# Nanobody substitutions against bacterial peptidyl-tRNA hydrolase

Target, bacterial peptidyl-tRNA hydrolase: MKMYILVRDDIPLGFAMVAVAHASLAGYLKFQESPEVKEWLSGPFFKAVCKVNPKEFENAKLVPDHVVLTESALGNQEVAIVFKPRIEWPKMFKFLKLYREAPSVSPAGATDA

Starting nanobody, numbered sequentially along the chain: QVQLVESGGGLVQAGGSLRLSCAASGFTISSYSVHWYRQAPGKEREWVAAINASGDRTHYADSVKGRFTISRDNAKNTVYLQMNSLKPEDTAVYYCNVDNRFDLGKLLDYWGQGTQVTVSS

Co-folded model of the target and the binder:
Amino acid sequence: MKMYILVRDDIPLGFAMVAVAHASLAGYLKFQESPEVKEWLSGPFFKAVCKVNPKEFENAKLVPDHVVLTESALGNQEVAIVFKPRIEWPKMFKFLKLYREAPSVSPAGATDA
Amino acid sequence: QVQLVESGGGLVQAGGSLRLSCAASGFTISSYSVHWYRQAPGKEREWVAAINASGDRTHYADSVKGRFTISRDNAKNTVYLQMNSLKPEDTAVYYCNVDNRFDLGKLLDYWGQGTQVTVSS
């Protein structure tokens, strides 16, 4: 049983990291009374953090029991969506890419430039 | 002033059809995915269907798949639920809802008043 957090692939890494932190809290706050969250907390409360393009993000809104997070510093852009933990996931989740690494290009700040 | 108003419910015999409307005021519904839920007496609210902002993608609960169709008319700021082949177990109050949002440290969660659907055998 996992909590999925989908993060926009077109925002800077610092915003993505903050968005994940906010999403984890918002998801818990919204769904904390549900049997699913209570079961999820009784174990290792796994999370899956995925990187999504704009189309994948909009399609994810068709899945019930979620919270959309916005970022005011990005003009109230939608930056993440978090889902109530569950066992069965729609097929689209099977194809999502985990947020494991940045692109292989050297980021502008890699040398403290 | 943000409102969602459901309408189109009523009493119908099993096998009949109804079309529900969800009209938005105070905001533009075309920017949001919209969900239909229902709640039967003594039961938890259950999800029924969803449509994305552009209207080109939809999803349905297994219990209504093939019988219900969600659609939208963004020019009228309205979302519809066409319900065909109605069964007594479809009897419920039907609600529409837009995406839940977390903004400025609080959850934003807007619901309409609902519309009653009663299916007699």
């Amino acid at each position: 049983m996992k909590m999925y957090i989908l993060v926009r692939d077109d925002i800077p890494l610092g915003f993505a990291m903050v968005a994940v932190a906010h999403a984890s809290l918002a998801g818990y706050l919204k769904f904390q009374e549900s049997p699913e969250v209570k079961e999820w907390l009784s174990g290792p409360f796994f999370k899956a953090v995925c990187k999504v393009n704009p189309k994948e993000f909009e399609n994810a809104k068709l899945v019930p029991d979620h919270v959309v997070l916005t970022e005011s510093a990005l003009g109230n852009q939608e930056v993440a969506i978090v889902f109530k933990p569950r066992i069965e996931w729609p097929k689209m989740f099977k194809f999502l890419k985990l947020y494991r690494e940045a692109p292989s290009v050297s980021p502008a700040g890699a040398t403290d430039a | 002033q943000v409102q969602l108003v459901e309408s189109g419910g009523g009493l119908v015999q099993a096998g009949g059809s109804l079309r529900l409307s969800c009209a938005a005021s105070g905001f533009t519904i075309s920017s949001y995915s919209v969900h239909w839920y229902r709640q039967a007496p003594g039961k938890e609210r259950e999800w029924v269907a969803a449509i994305n902002a552009s209207g080109d993608r939809t999803h349905y609960a297994d219990s209504v798949k093939g019988r219900f169709t969600i659609s939208r008319d963004n020019a009228k700021n309205t979302v519809y639920l066409q319900m065909n082949s109605l069964k007594p177990e479809d009897t419920a109050v039907y609600y529409c809802n837009v995406d839940n949002r977390f903004d400025l440290g609080k959850l934003l969660d807007y619901w309409g008043q609902g519309t009653q659907v009663t299916v007699s055998s």

All structures and binding effects here, however plausible, are computed predictions rather than measurements.

## Mutant 1

For binding to the target, is Ser33Ala an upgrade or a downgrade on the starting nanobody?

Prediction: An upgrade, and it becomes the reference. Both residues at this CDR1 position rest against target Lys61, whose hydrocarbon stem may prefer a methyl group to a hydroxyl. In CDR3, Arg101 gains contact with target Val68, while Asp99 loses its hydrogen bond to target His66.

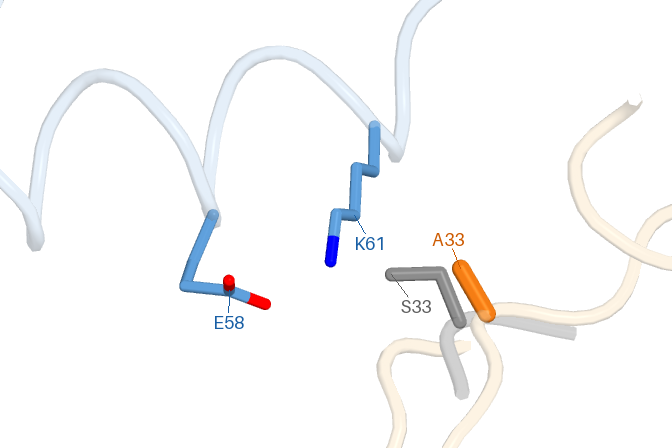
Ser33Ala near Glu58 and Lys61, with the old side chain gray, the new one orange and target residues blue. Each close-up shows one of several predicted models, with close polar atoms joined by dashes; the text follows the consensus of the predictions, so the two can differ.

## Mutant 2

Could Ala50Ile/Asn100Leu/Phe102Asn/Leu107Tyr weaken the interaction?

Prediction: Yes, probably severely, and no reliable complex emerges. In the reference, CDR2's Ala50 touches target Leu62, and CDR3's Leu107 touches target Lys30 and Val67. Residues 100 and 102 make backbone hydrogen bonds to the target strand at Val68 and Thr70. Several anchors change together, so none can be blamed alone.

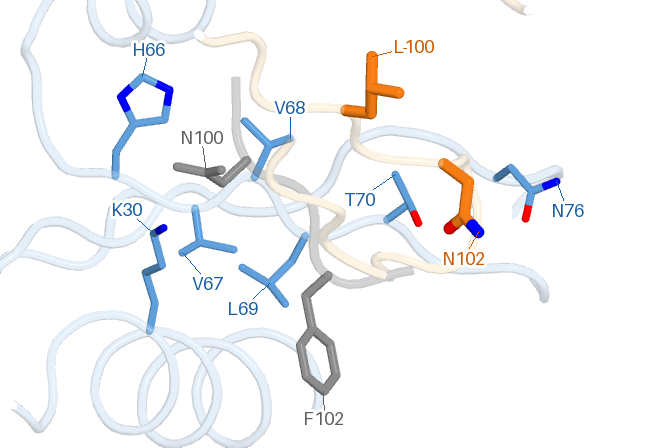
Phe102Asn and Asn100Leu overlaid on the earlier pose, near target Lys30 and His66 to Thr70.

## Mutant 3

How does Asn100Ala/Phe102Val/Asp103Ser stack up against the reference on binding?

Prediction: Ahead of it, and all three CDR3 substitutions carry forward. Ala100 trades contacts with target His66 and Val67 for one with Lys30. Val102 gives up target Ala26 but keeps Leu69, and the backbone pairing survives. Ser103 loses the aspartate's hydrogen bond to target Thr70, while Asp99 regains its bond to target His66. Smaller side chains may seat the loop better, though their contributions cannot be separated.

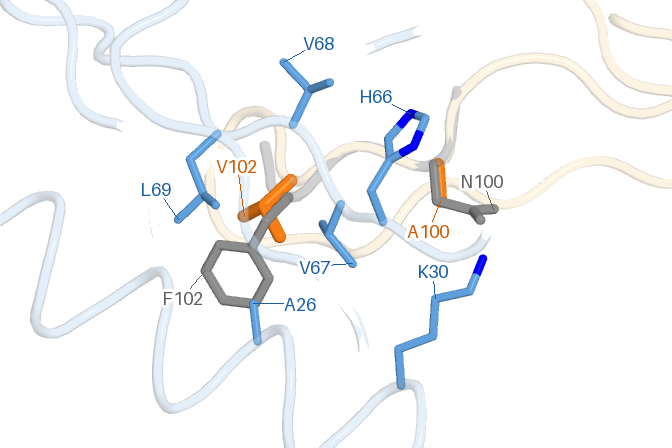
Phe102Val and Asn100Ala beside target Ala26, Lys30 and His66 to Leu69.

## Mutant 4

Is His35Tyr/Val102Pro/Ser103Ile/Asp109Met an upgrade or a downgrade for binding?

Prediction: A large downgrade, with no dependable pose. CDR1's His35 normally hydrogen-bonds to the backbone of target Lys61, and CDR3's Asp109 forms a salt bridge with target Lys30, whereas Ser103 contributes little. Methionine cannot form that bridge, and Pro102 lacks the backbone NH used in strand pairing. Either could matter, as could tyrosine's bulk.

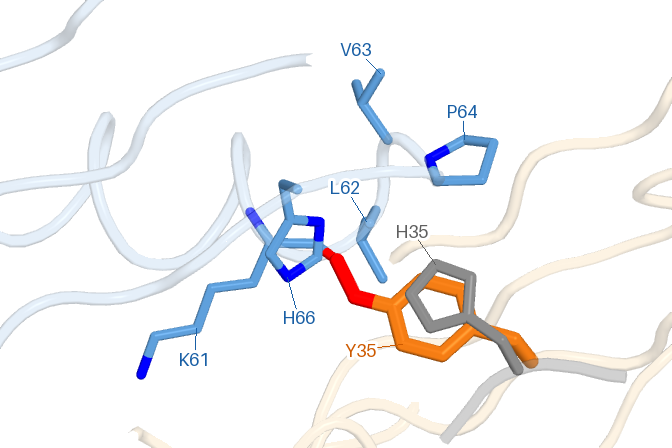
His35Tyr beside target Lys61, Leu62 and Pro64.

## Mutant 5

Could Ala33Asp/His59Leu/Ala100Asp/Arg101Trp weaken the interaction?

Prediction: Yes, likely by a lot, and the nanobody finds no convincing placement. Tryptophan cannot reproduce Arg101's salt bridge to target Glu78. The aspartates lie near target Lys61 and Lys30, but burying their charges may cost more than pairing returns. CDR2's His59 only grazes target Leu62 in the reference.

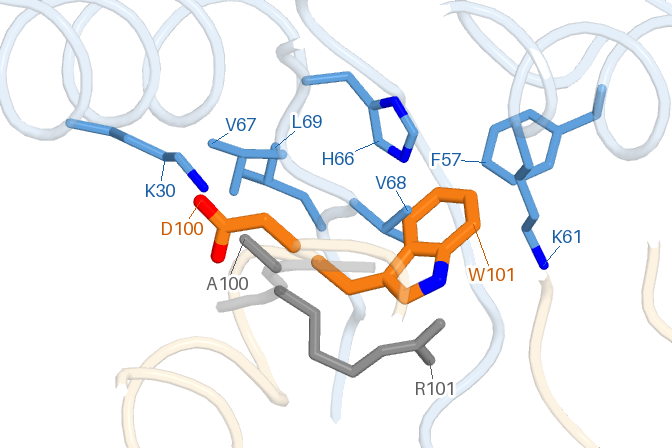
Arg101Trp and Ala100Asp overlaid on the earlier pose, near target Lys30, Lys61 and Val68.

## Mutant 6

How does Ile51Tyr/Ala100Val/Arg101Val/Val102Met compare with the reference on binding?

Prediction: Behind it. Val100 adds contact with target Val67 and Met102 reaches target Ala26, while CDR2's residue 51 stays peripheral. CDR2 also gains polar contacts with target Lys55 and Glu58 but loses one with Asn59. Val101, however, forfeits the salt bridge to target Glu78 and the packing against Val68, which may outweigh the gains.

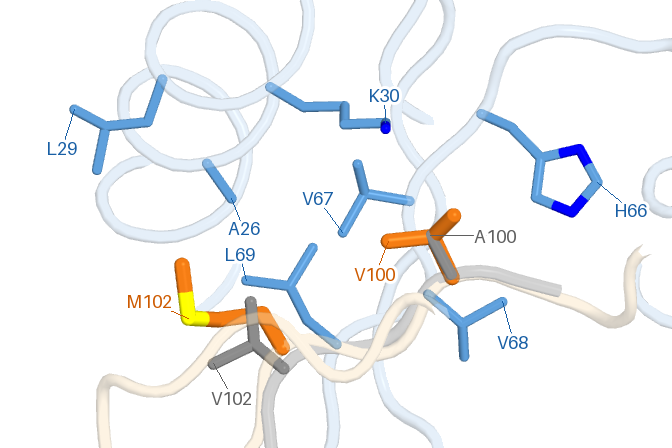
Val102Met and Ala100Val near target Ala26, Lys30 and Val67 to Leu69.

## Mutant 7

For binding, is Ile51Thr/Ala100Tyr/Leu104Ile an upgrade or a downgrade?

Prediction: A steep downgrade, without a trustworthy complex. Ile51 and CDR3's Leu104 only brush the target in the reference. Suspicion therefore falls on Tyr100, whose ring may not fit where alanine sits between the target's strand and its helical Lys30.

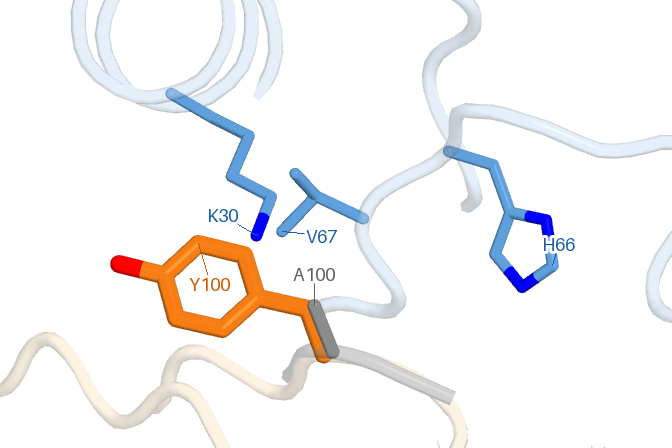
Ala100Tyr beside target Lys30, His66 and Val67.

## Mutant 8

Could Asn52Ser weaken the interaction?

Prediction: Unlikely; it should stay similar, and the reference is kept. The shorter CDR2 side chain largely withdraws from target Leu62, but the nanobody's Arg57 now leans on that leucine, perhaps compensating.

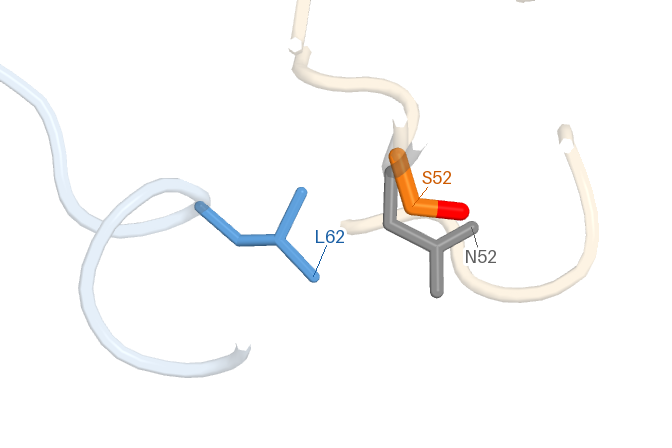
Asn52Ser beside target Leu62.

## Mutant 9

How does Ser31Thr stack up against the reference on binding?

Prediction: Roughly level, so serine stays. Neither residue at this CDR1 position touches the target consistently, and the extra methyl group apparently has nothing to engage.

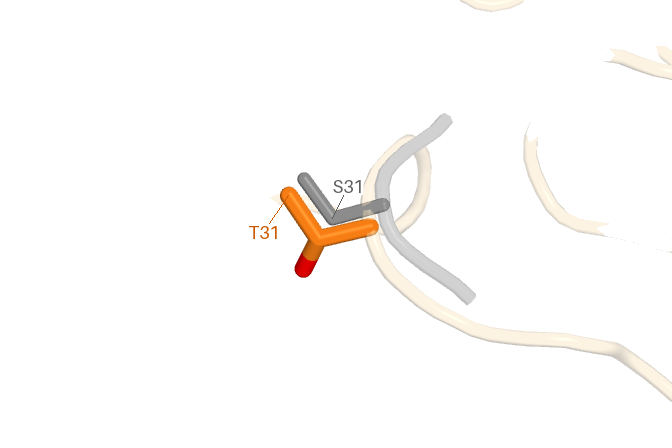
Ser31Thr, with no target residue near enough to draw.

## Mutant 10

Is Thr28Ser/Arg57Asn/Asp99Gly/Ser103Ile an upgrade or a downgrade for binding?

Prediction: An upgrade, and the new reference. In CDR2, Asn57 exchanges arginine's hydrogen bond to target Asn59 for packing against Leu62. Gly99 sheds aspartate's contacts with target Lys61 and Val68 and its hydrogen bond to His66. CDR1's residue 28 remains clear of the target, and residue 103 still only skims target Thr70. The contacts do not readily explain the gain, although removing a partly buried charge at 99 might help.

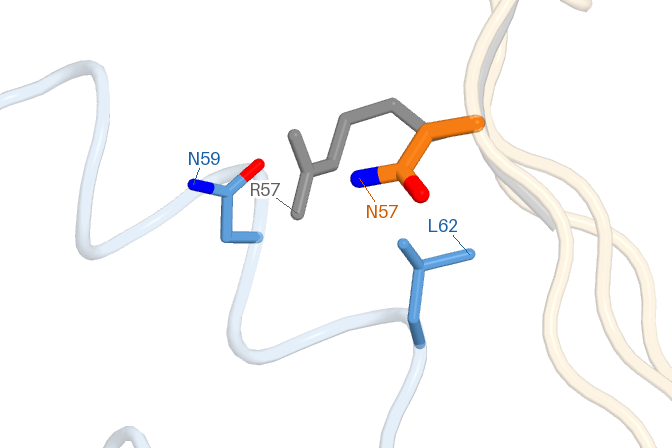
Arg57Asn beside target Asn59 and Leu62.

## Mutant 11

Could Ala100Val weaken the interaction?

Prediction: Yes, likely a great deal. Ala100 nestles against target Lys30 and Val67 and pairs its backbone with Val68, but Val100 holds no consistent contact. Leu107 also loses target Val67, and Asp109 stops packing against target Lys30. Valine did keep its contacts in mutant 6, so it seems a costly fit rather than an impossible one.

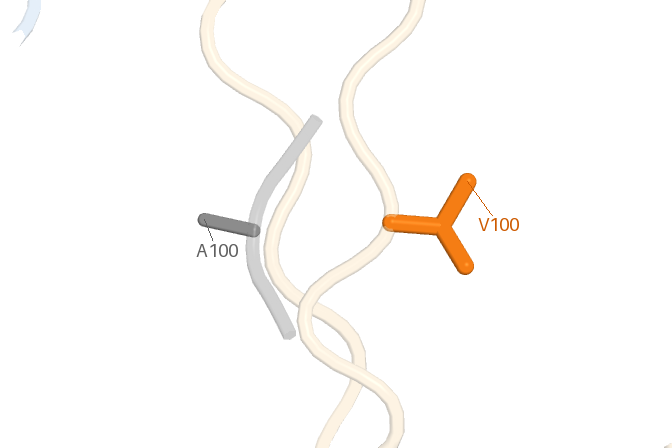
Ala100Val, with the old nanobody overlaid on the new pose and no target residue near enough to draw.

## Mutant 12

How does Leu107Tyr stack up against the reference on binding?

Prediction: Far behind it. Leucine spans target Lys30 and Val67, whereas tyrosine keeps only Lys30, and Asp109 loses its packing on that lysine. The flat, longer ring probably suits this nonpolar patch poorly. This substitution may also have contributed to mutant 2's result.

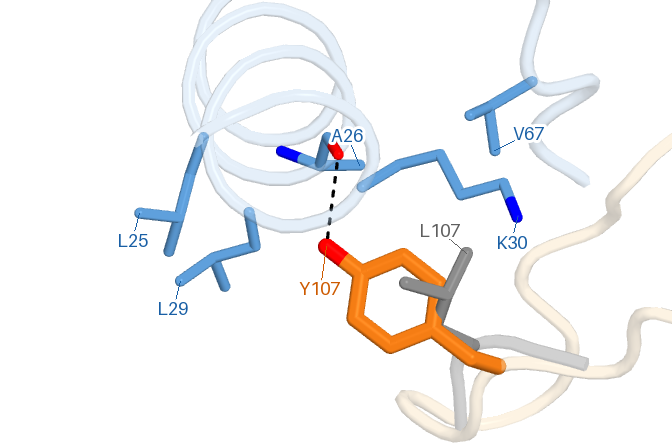
Leu107Tyr near target Ala26, Leu29, Lys30 and Val67.

## Mutant 13

For binding, is Ala100Ser/Arg101His/Val102Ser an upgrade or a downgrade?

Prediction: A major downgrade. The backbone pairing persists, and Ser100 even adds a hydrogen bond to target Lys30, though Asp109 stops packing there. His101 loses the salt bridge to target Glu78, and Ser102 offers target Leu69 a polar group instead of hydrocarbon. Strand pairing alone appears insufficient.

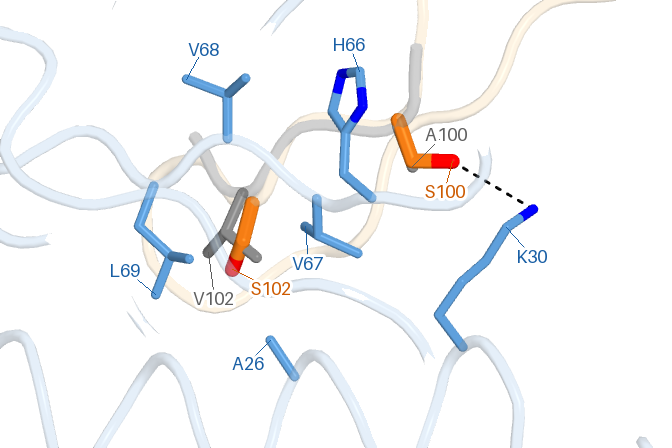
Val102Ser and Ala100Ser near target Lys30 and His66 to Leu69.

## Mutant 14

Could Ile51Gly/Ala100Ile/Leu104Lys weaken the interaction?

Prediction: Yes, probably sharply. Residues 51 and 104 remain marginal, and His59 gains contact with target Leu62. Ile100 retains alanine's contacts, but Leu107 comes away from target Lys30 and Val67, and Asp109 no longer packs against Lys30. Isoleucine may crowd out its neighbors, although Gly51 could also loosen the nanobody's fold.

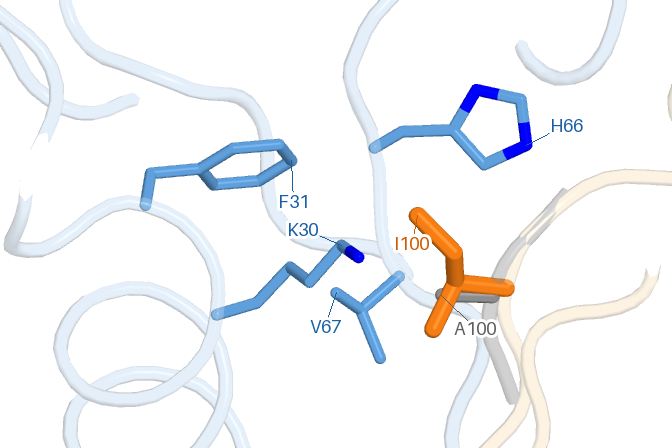
Ala100Ile near target Lys30, Phe31, His66 and Val67.

## Mutant 15

How does Ile51Trp/Ala100Met/Asp109Trp compare with the reference on binding?

Prediction: Far behind it, with no credible docked arrangement. Residues 100 and 109 both meet target Lys30 in the reference. Enlarging them may overfill that region, and tryptophan cannot supply the salt bridge. Trp51 adds further bulk at a position that scarcely reaches the target.

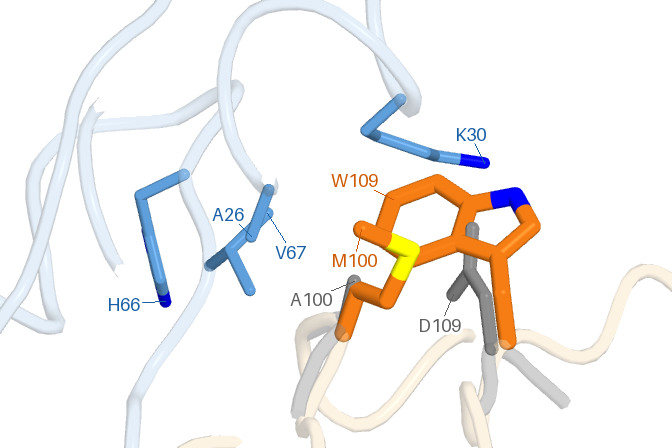
Ala100Met and Asp109Trp near target Ala26, Lys30, His66 and Val67.

## Mutant 16

Is Asn57Arg/Ala100Asn/Val102Phe/Ile103Ser an upgrade or a downgrade for binding?

Prediction: A downgrade. These earlier residues bring hydrogen bonds from Arg57 to target Asn59 and from Ser103 to target Thr70, and Phe102 reaches target Ala26. However, residue 57 leaves target Leu62, Asn100 shifts from target Lys30 and Val67 to His66, and Arg101 and Asp109 lose some packing. The added hydrogen bonds apparently do not repay these losses.

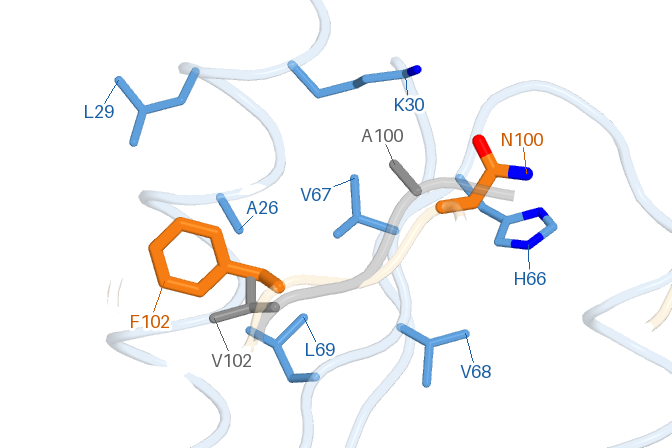
Val102Phe and Ala100Asn near target Ala26, Lys30 and His66 to Leu69.

## Mutant 17

Could Ala50Leu/Ile51Tyr/Arg101Leu/Leu104Ser weaken the interaction?

Prediction: Yes, likely drastically, and no well-defined complex forms. Leu101 cannot pair with target Glu78, and Leu50 may be too large where alanine already meets target Leu62. Residues 51 and 104 have little contact to lose, making them less obvious causes.

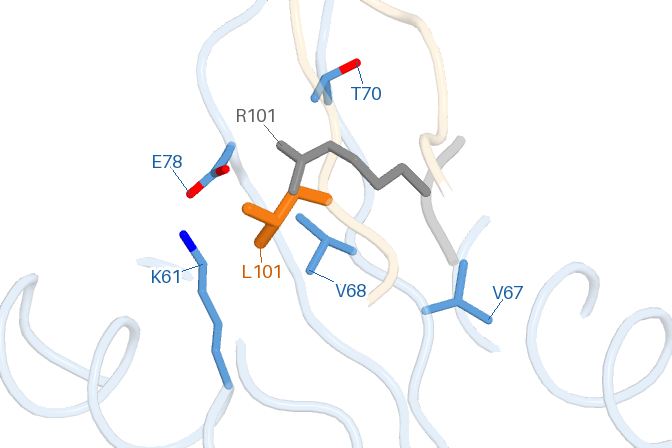
Arg101Leu overlaid on the earlier pose, near target Lys61, Val68 and Glu78.

## Mutant 18

How does Leu107Val stack up against the reference on binding?

Prediction: Behind it, though less so than tyrosine. Valine still touches target Lys30 but seems too short to reach Val67, and Val102 loses a backbone hydrogen bond with target Thr70. Leucine's reach may help hold the whole loop in place.

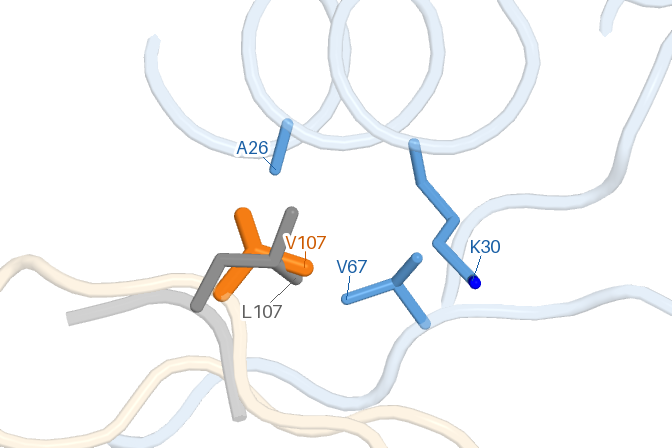
Leu107Val near target Ala26, Lys30 and Val67.

## Mutant 19

For binding, is Ala33Phe/Asn57Arg/Leu107Val an upgrade or a downgrade?

Prediction: A downgrade. Phe33 spreads across target Glu58, Lys61 and Leu62, and Arg57 hydrogen-bonds to target Asn59. But residues 52 and 57 both leave target Leu62, and Val107 makes no lasting contact. Since Leu107Val is unfavorable alone, the phenylalanine's own effect is unclear.

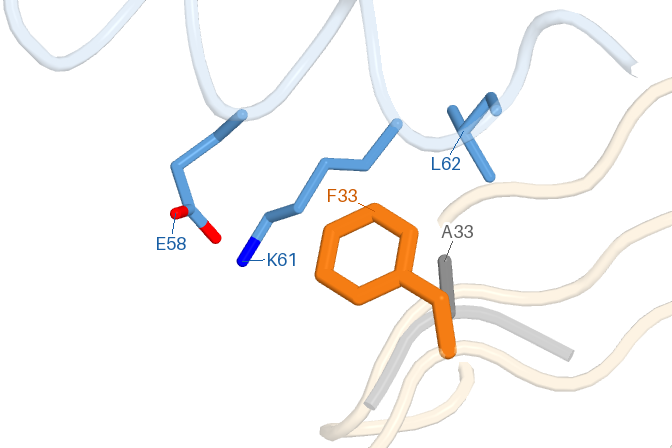
Ala33Phe beside target Glu58, Lys61 and Leu62.

## What the target wants from a binder

The best design is mutant 10, which differs from the start by Thr28Ser/Ser33Ala/Arg57Asn/Asp99Gly/Asn100Ala/Phe102Val/Asp103Ile. It is predicted to bind far better than the starting nanobody, with moderate confidence in its modelled interface.

Final nanobody: QVQLVESGGGLVQAGGSLRLSCAASGFSISSYAVHWYRQAPGKEREWVAAINASGDNTHYADSVKGRFTISRDNAKNTVYLQMNSLKPEDTAVYYCNVGARVILGKLLDYWGQGTQVTVSS

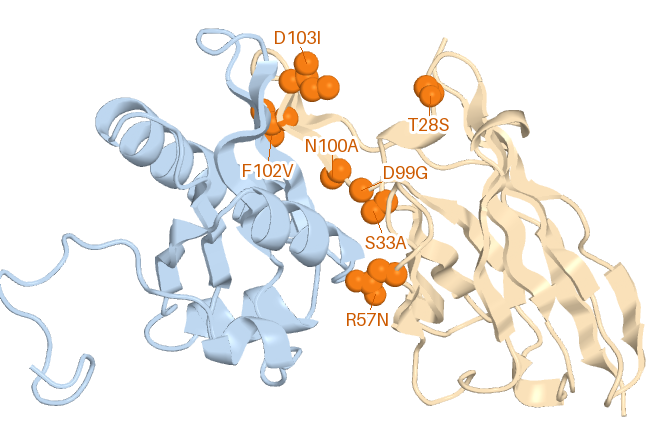
The whole final complex, with the target pale blue, the nanobody pale orange and side chains that differ from the start as orange spheres.

The predictions favor a CDR3 that pairs its backbone with target Val68 and Thr70, using alanine at 100 and a compact nonpolar residue such as valine at 102. Leucine at 107 spans target Lys30 and Val67 better than valine or tyrosine. Arg101 and Asp109 flank this core with salt bridges to target Glu78 and Lys30. Every mutant replacing either fares worse, though always with other substitutions present.

Around target Lys61, Leu62 and Pro64, the predictions favor Ala33 and are consistent with keeping His35, framework Trp47, Ala50 and Asn57. Positions 31 and 52 tolerate the conservative substitutions tried.

The changes to avoid are enlarging Ala100, replacing Leu107 and, more tentatively, removing either salt bridge, adding bulk at 50 or putting proline in the paired strand. In these models, an extra hydrogen bond or a larger contact patch is no reason to disturb the fit of CDR3.